# Substitutions in a minibinder against a Synechococcus conserved domain protein

The target is a conserved domain protein from an unclassified Synechococcus, or possibly one domain of it.

Target sequence: MAYDNVCKYLAERFPEQFARWLVGEVAEPVQMLPTELSEEPVRADSVILLGLQQGILHLEFQTDPDPEIPFRMADYRLRLYRKYPQLPVHQVVIYLRKTTSERVFQTSFRLERLSHEFEVIRLWECNLPTNVDWPALLPFRVLSQVEHDSSQ

Starting binder sequence: SEAEEQLRRDERQLDRDMERLDRLLKRRKEARENGNDQEELRRVSREMRELLEESIRRYAGVERRAAAGDEDAADLFRHVLFAQFTMLVFLAQ

Predicted complex (target, then binder):
């Protein structure tokens, strides 16, 4: 999808800004990691991996809720463990388009005793930092919540 | 209604604009990887500026409806702005 590629372009050009937004203060440099895990086919062009000093940030951008997202987050977490067994992984799904679907509230994958959790951001409910000049966030800020909402 | 039909046409047009944006992003990446082809880089920058200008003109009606309180137009216009700000980020590079 074009949104996936646009978001990937922004993250590729400004990786530190996404890391600071989603993780907080990070040591520089932040670098883009390969998303092809050579032992098995990589099927998700929407995957963005950022290598941090303290671990890995895995991003997924979604415009239409995909029912397979919880499984994909768990599956990719296990693939990352195989390749980087010593690094913690922070996983975030970011929904760009306002919706009433219950799928955008799912934060876990469960299969009997297997449970995997990940973070979810619904951009229309999110306030992005306003006191910094981070150009990569400008497109996302227009999709986010306005300052006058009484939430928080 | 005519207003609802126009909004759906604008939504479909935004999808096409996003595909054009995606293609321009890829073309610049390829031009840089293939020996910094200066003629192609200039063409891509010109086409991105043209797309931005077309977008501003094309969605002026959506902007006016959003300002008048139409929530569906406001939702669409936020995605229009997402694309336009991405084009601006691209052009600043």

Every structure and binding outcome here comes from computation, not from measurement.

## Round 1: F82->Y

F82, on the binder's third helix, nestles among the target's Y3, V6, P139, F140 and L143. Does F82->Y improve binding, or is it a liability?

Result: It is a large predicted liability, and the starting design remains the current lead. The variant cannot be placed reliably on the target. The added hydroxyl may be costly to bury in such nonpolar surroundings.

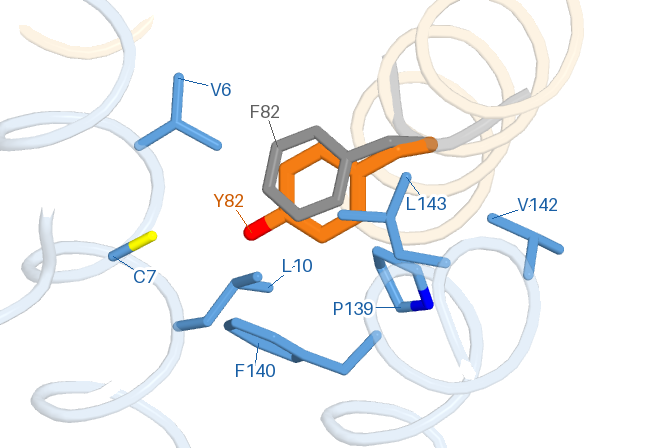
F82->Y overlaid on the earlier pose, with the old side chain gray, the new one orange and target residues including V6, P139 and F140 blue. These views use one predicted model apiece and draw its polar contacts as dashes; some don't hold up in repeat predictions, and the text doesn't count them.

## Round 2: F85->Y

One turn along, the binder's F85 lies against the target's L138, P139 and V142. Is F85->Y harmful or helpful?

Result: Very helpful, according to the prediction, and the variant becomes the current lead. Y85 still touches P139 and V142 but leaves L138. Its hydroxyl has no evident partner, so the contacts do not readily explain the gain.

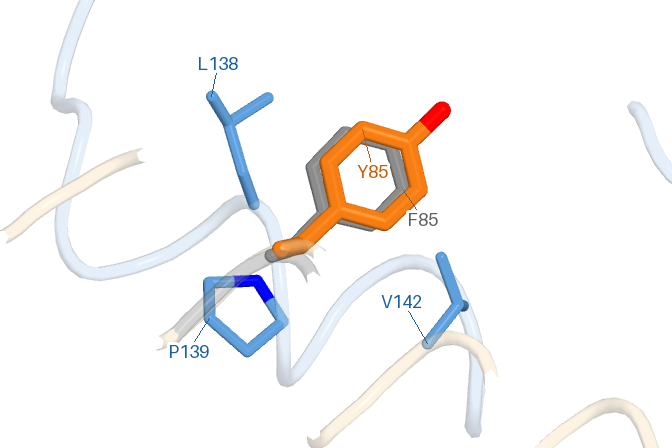
F85->Y beside the target's L138, P139 and V142.

## Round 3: M18->R and R78->E

M18, on the binder's first helix, meets target Y3 and V6, while R78, on its third, grazes target V142 and L143. Is the variant with M18->R and R78->E predicted to bind more strongly?

Result: No, it is predicted to bind far more weakly and is dropped. No dependable binding arrangement emerges. Placing a charge against Y3 and V6 could be responsible, but so could the charge reversal at position 78.

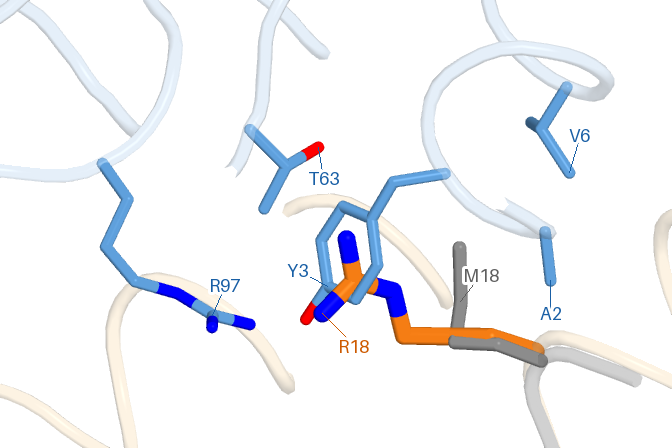
M18->R overlaid on the earlier pose, near the target's A2, Y3 and V6.

## Round 4: D22->V

The binder's D22, in the first helix, hydrogen-bonds to the target's N5 and Y9. Is the D22->V variant worse at binding than the current lead?

Result: No, its computed binding is about equivalent, and the lead is unchanged. V22 rests against target A2 and N5, so new packing may roughly repay the lost hydrogen bonds.

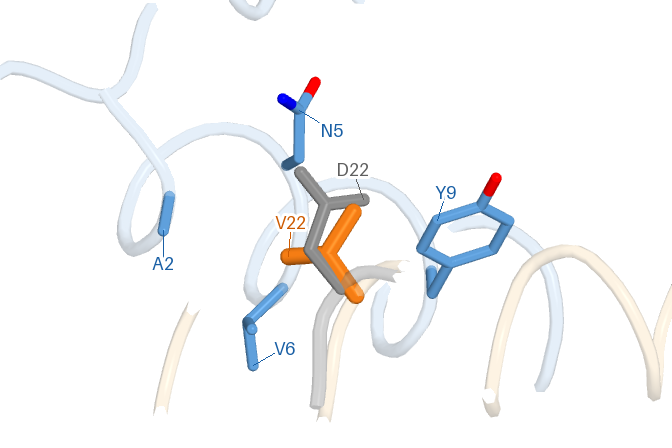
D22->V with the target's A2, N5, V6 and Y9.

## Round 5: D22->V and H79->F

D22->V again replaces the binder's hydrogen-bond partner for target N5 and Y9, now alongside H79->F. The binder's H79, in the third helix, hydrogen-bonds to target Y3 and touches Y3, R97 and L143. Any binding penalty from the pair?

Result: None; it is a predicted bonus, and both substitutions enter the current lead. F79 gives up the hydrogen bond but keeps all three neighbours and adds target L96. Since D22->V alone is neutral, the gain probably comes from the larger, more hydrophobic ring.

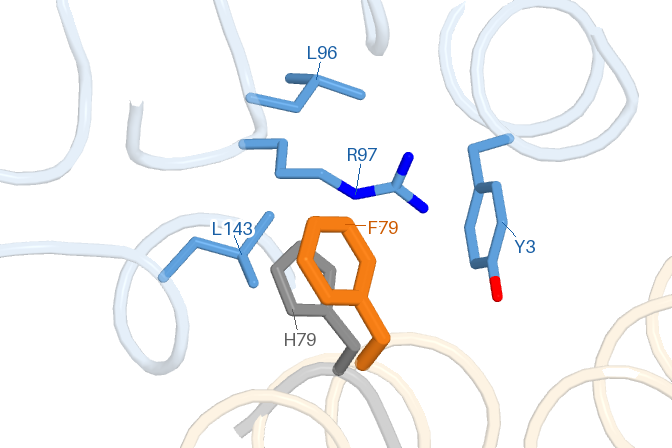
H79->F among the target's Y3, L96, R97 and L143.

## Round 6: M18->I, K29->Y and A83->I

In the binder's first helix, M18 touches target Y3 and V6, and K29 lies along target Y9 and forms a salt bridge with E12. Its third-helix A83 has no consistent target contact. Do M18->I, K29->Y and A83->I improve binding, or are they a liability?

Result: They improve predicted binding, and all three are carried forward. I18 meets target A2 and Y3, Y29 lies against Y9 and E12, and I83 still lacks a steady partner. The binder's R32 now pairs with E12, which may let the design gain aromatic packing while keeping a salt bridge. No single substitution can be credited here.

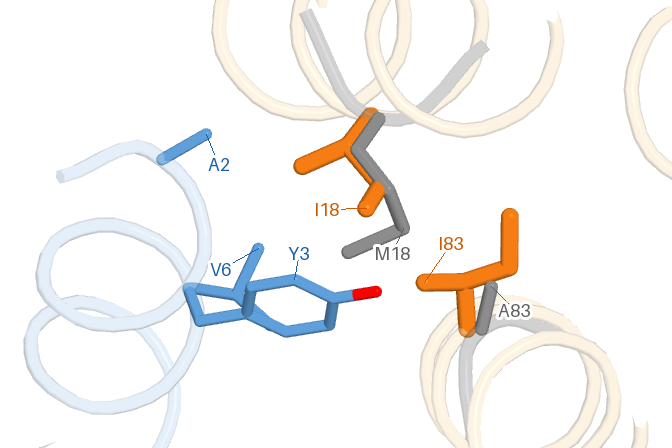
M18->I and A83->I, shown with the target's A2, Y3 and V6.

## Round 7: Y29->K and Y85->T

The binder's Y29 covers target Y9 and E12, and its Y85 covers target L138, P139 and V142. Is combining Y29->K with Y85->T harmful or helpful?

Result: Very harmful in the prediction, so both tyrosines stay. K29 takes the E12 salt bridge back from binder R32, and the short T85 no longer reaches V142. Removing two broad rings probably sacrifices packing.

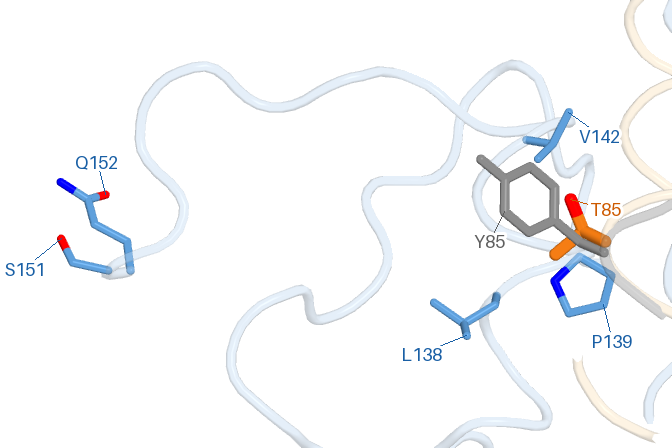
Y85->T near the target's L138, P139 and V142.

## Round 8: L14->F, L25->V and F82->V

On the binder's first helix, L14 brushes target Y3 and L25 sits against target V6 and Y9. Its F82 fills the pocket lined by target Y3, V6, P139, F140 and L143. Is the variant with L14->F, L25->V and F82->V predicted to bind more strongly?

Result: No, it is expected to bind much more weakly and is set aside. Its position on the target is uncertain. Valine could leave that pocket underfilled, though the other substitutions may contribute.

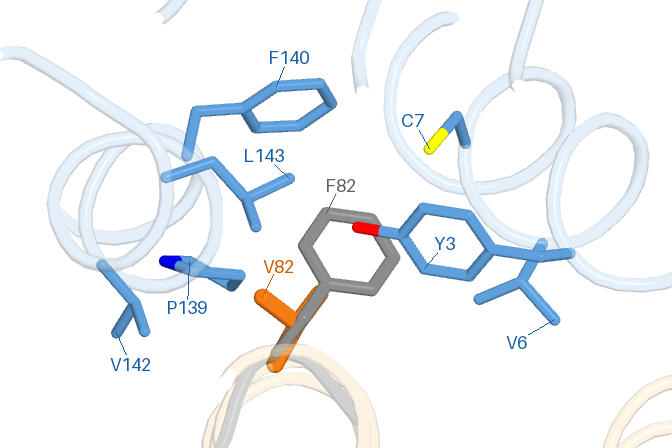
F82->V overlaid on the earlier pose, among the target's Y3, V6, P139, F140 and L143.

## Round 9: R78->Y and F82->V

The binder's R78 only skims target V142 and L143, beside the pocket holding binder F82. Is the variant with R78->Y and F82->V worse at binding than the current lead?

Result: Yes, it is predicted to be far worse, and neither substitution is kept. Again the modelled complex is unreliable. The shared F82->V is a likely cause, although it is never tested alone.

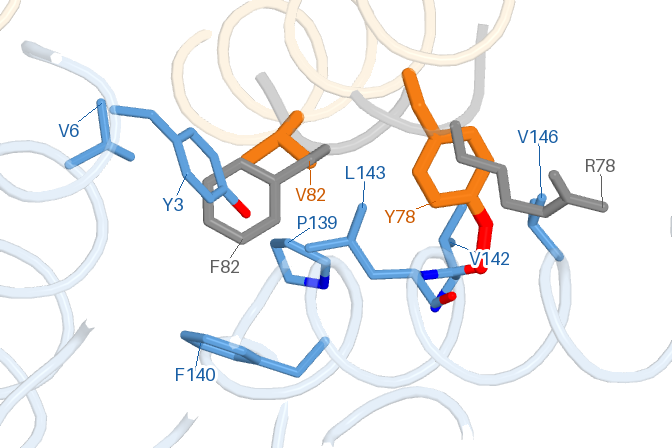
F82->V and R78->Y overlaid on the earlier pose, with the target's Y3, F140, V142 and L143.

## Round 10: K26->V and V89->F

The binder's first-helix K26 hardly reaches target Y9, while its third-helix V89 tucks against target F14, P135 and L138. Any binding penalty from K26->V with V89->F?

Result: Yes, a large computed penalty, so the current lead stands. F89 keeps F14 and P135 but trades L138 for target A136. Binder V22, L25 and Y29 lose their respective contacts with target N5, V6 and E12, though new ones form elsewhere. The bulky ring may disturb how the helices sit, but K26->V cannot be excluded.

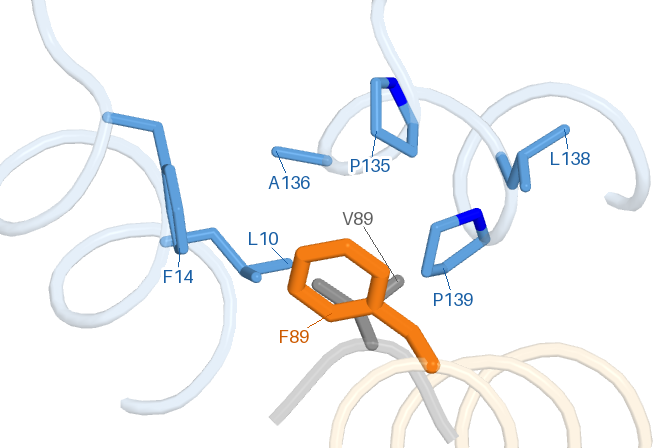
V89->F beside the target's F14, P135, A136 and L138.

## Round 11: F82->W, Y85->N and V89->Y

Along the binder's third helix, F82 occupies its pocket, Y85 covers target L138, P139 and V142, and V89 meets target F14, P135 and L138. Do F82->W, Y85->N and V89->Y improve binding, or are they a liability?

Result: They are a severe predicted liability and are discarded. W82 adds target C7 and V142, but N85 retains only P139, Y89 loses L138, and the binder shifts. Enlarging two side chains while shrinking the one between them probably spoils the fit.

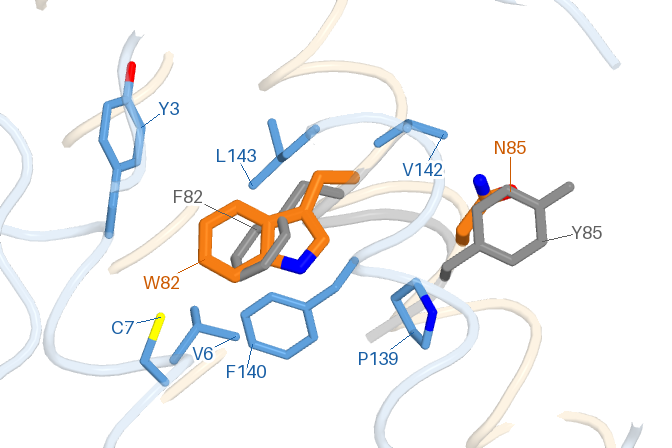
F82->W and Y85->N with the target's Y3, C7, P139 and V142.

## Round 12: F79->Q

The binder's F79 presses against the target's Y3, L96, R97 and L143. Is F79->Q harmful or helpful?

Result: Very harmful, as modelled, so F79 stays. Q79 keeps Y3 and hydrogen-bonds to R97 but loses both leucines. Hydrophobic coverage seems to be worth more here than a polar bond.

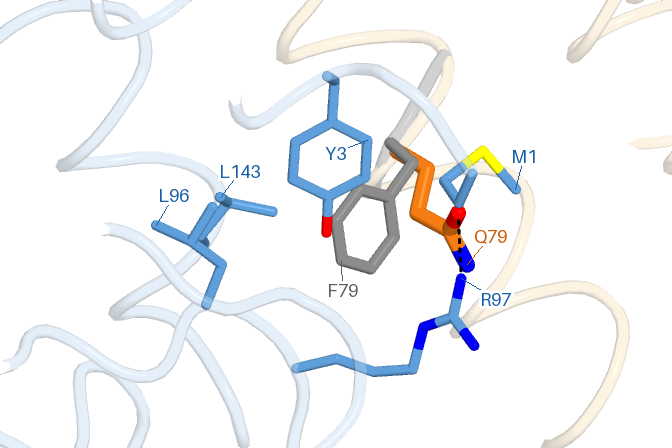
F79->Q among the target's Y3, L96, R97 and L143.

## Round 13: Y29->L

The binder's Y29 lies across the target's Y9 and E12. Is the Y29->L variant predicted to bind more strongly?

Result: No, its predicted binding is weaker, and Y29 is retained. L29 touches the same two residues, but binder R32 loses its salt bridge to E12, and binder L25 and Y85 lose some packing. A flat ring may support this arrangement better than a branched chain does.

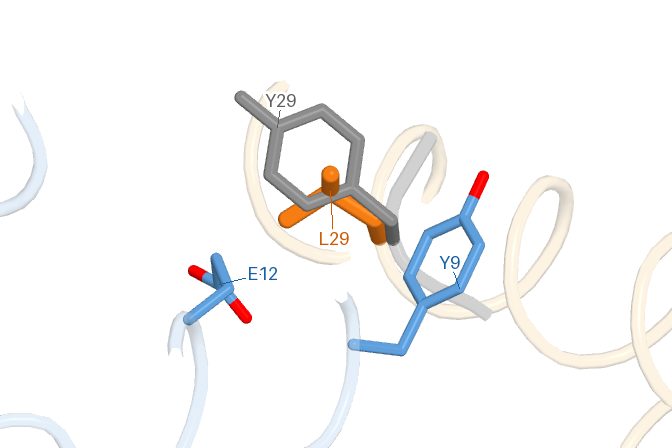
Y29->L beside the target's Y9 and E12.

## Round 14: Y29->K and F79->E

Binder Y29 contacts target Y9 and E12, and binder F79 contacts target Y3, L96, R97 and L143. Is the variant with Y29->K and F79->E worse at binding than the current lead?

Result: Yes, far worse by prediction, and it is dropped. Both new residues form salt bridges, K29 with E12 and E79 with R97, but E79 loses the two leucines and binder R32 loses E12. Charged groups must shed water to pair up, so these bridges may not repay the lost packing.

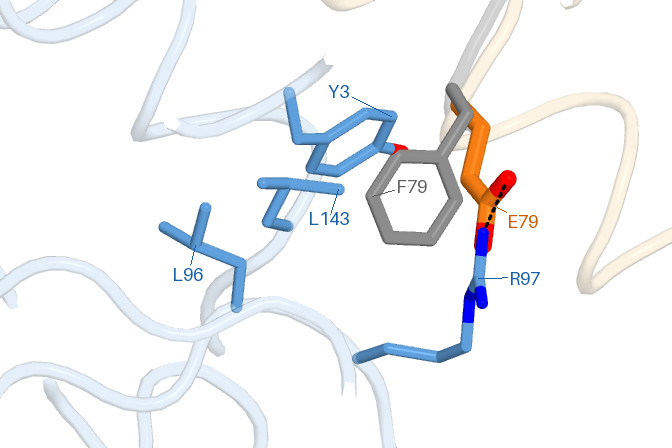
F79->E with the target's Y3, L96, R97 and L143.

## Round 15: F79->Y and Y85->V

The binder's F79 reaches target Y3, L96, R97 and L143, while its Y85 spans target L138, P139 and V142. Any binding penalty from F79->Y with Y85->V?

Result: Yes, a predicted penalty, leaving the current lead in place. Y79 no longer meets L96, and V85 falls short of V142. Either loss of nonpolar contact could account for it.

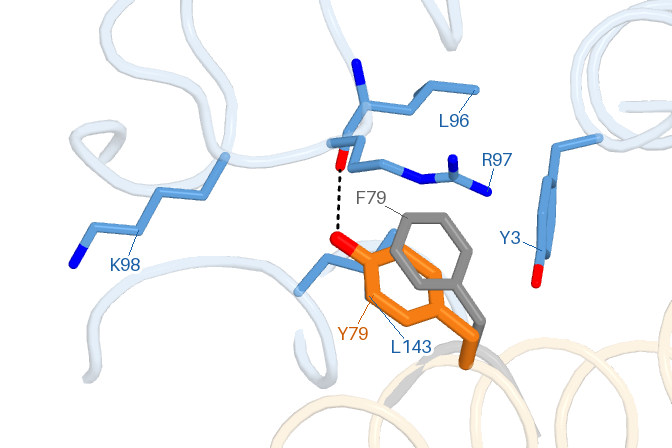
F79->Y near the target's Y3, L96, R97 and L143.

## Round 16: L25->I, V89->F and Q93->W

Binder L25 touches target V6 and Y9, and binder V89 touches target F14, P135 and L138. Q93, in the binder's terminal loop, hydrogen-bonds to target R13 and rests on F14. Do L25->I, V89->F and Q93->W improve binding, or are they a liability?

Result: They are a large liability in the prediction, and none is kept. I25 has no lasting target contact, F89 exchanges L138 for target L10 and A136, and W93 leaves R13 and F14 for P135. Lost packing and the lost hydrogen bond may both contribute.

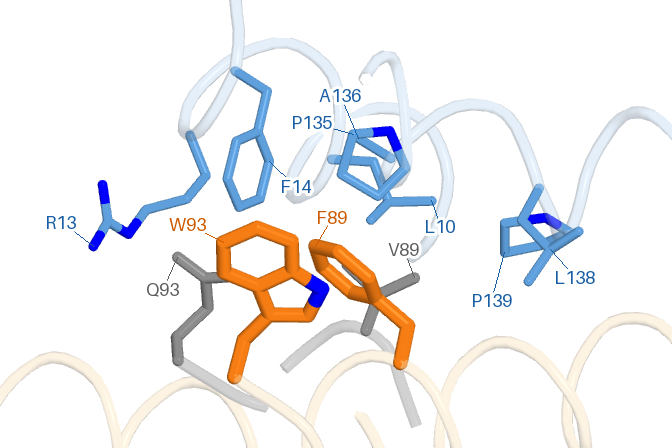
V89->F and Q93->W with the target's L10, R13, F14 and P135.

## The final design

The best design comes from round 6 and carries M18->I, D22->V, K29->Y, H79->F, A83->I and F85->Y. Its predicted binding is far better than that of the starting design.

Final binder sequence: SEAEEQLRRDERQLDRDIERLVRLLKRRYEARENGNDQEELRRVSREMRELLEESIRRYAGVERRAAAGDEDAADLFRFVLFIQYTMLVFLAQ

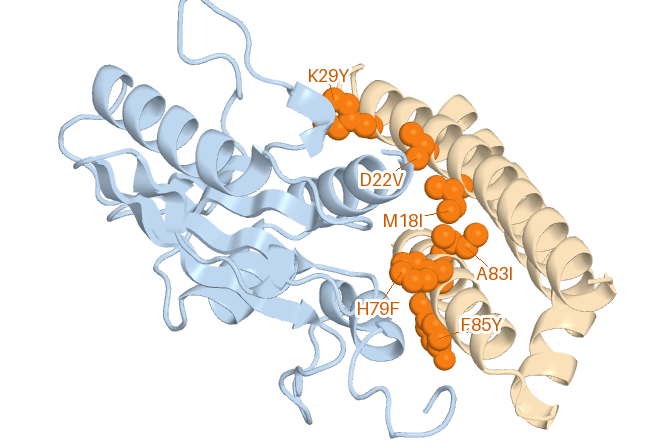
The whole final complex, with the target pale blue, the binder pale orange and the side chains that differ from the start as orange spheres.

## What does this target want from a binder?

The predictions favor a row of aromatic side chains on the binder's third helix: phenylalanine at 79 against target Y3, L96, R97 and L143, phenylalanine at 82 in the pocket around target V6 and F140, and tyrosine at 85 over target P139 and V142. Further along, the best design keeps a compact V89 and a Q93 that hydrogen-bonds to target R13, although neither is varied alone.

On the binder's first helix, they favor tyrosine at 29 against target Y9 and E12, with binder R32 supplying the salt bridge. Binder I18 and L25 provide nonpolar packing, and position 22 accepts aspartate or valine about equally.

The predictions argue against a hydroxyl on the ring at binder position 82 and against trading the ring at 79 for a polar bond. Less certainly, because the substitutions come in combinations, they also disfavor resizing 82, shortening 85 or putting a bulky ring at 89.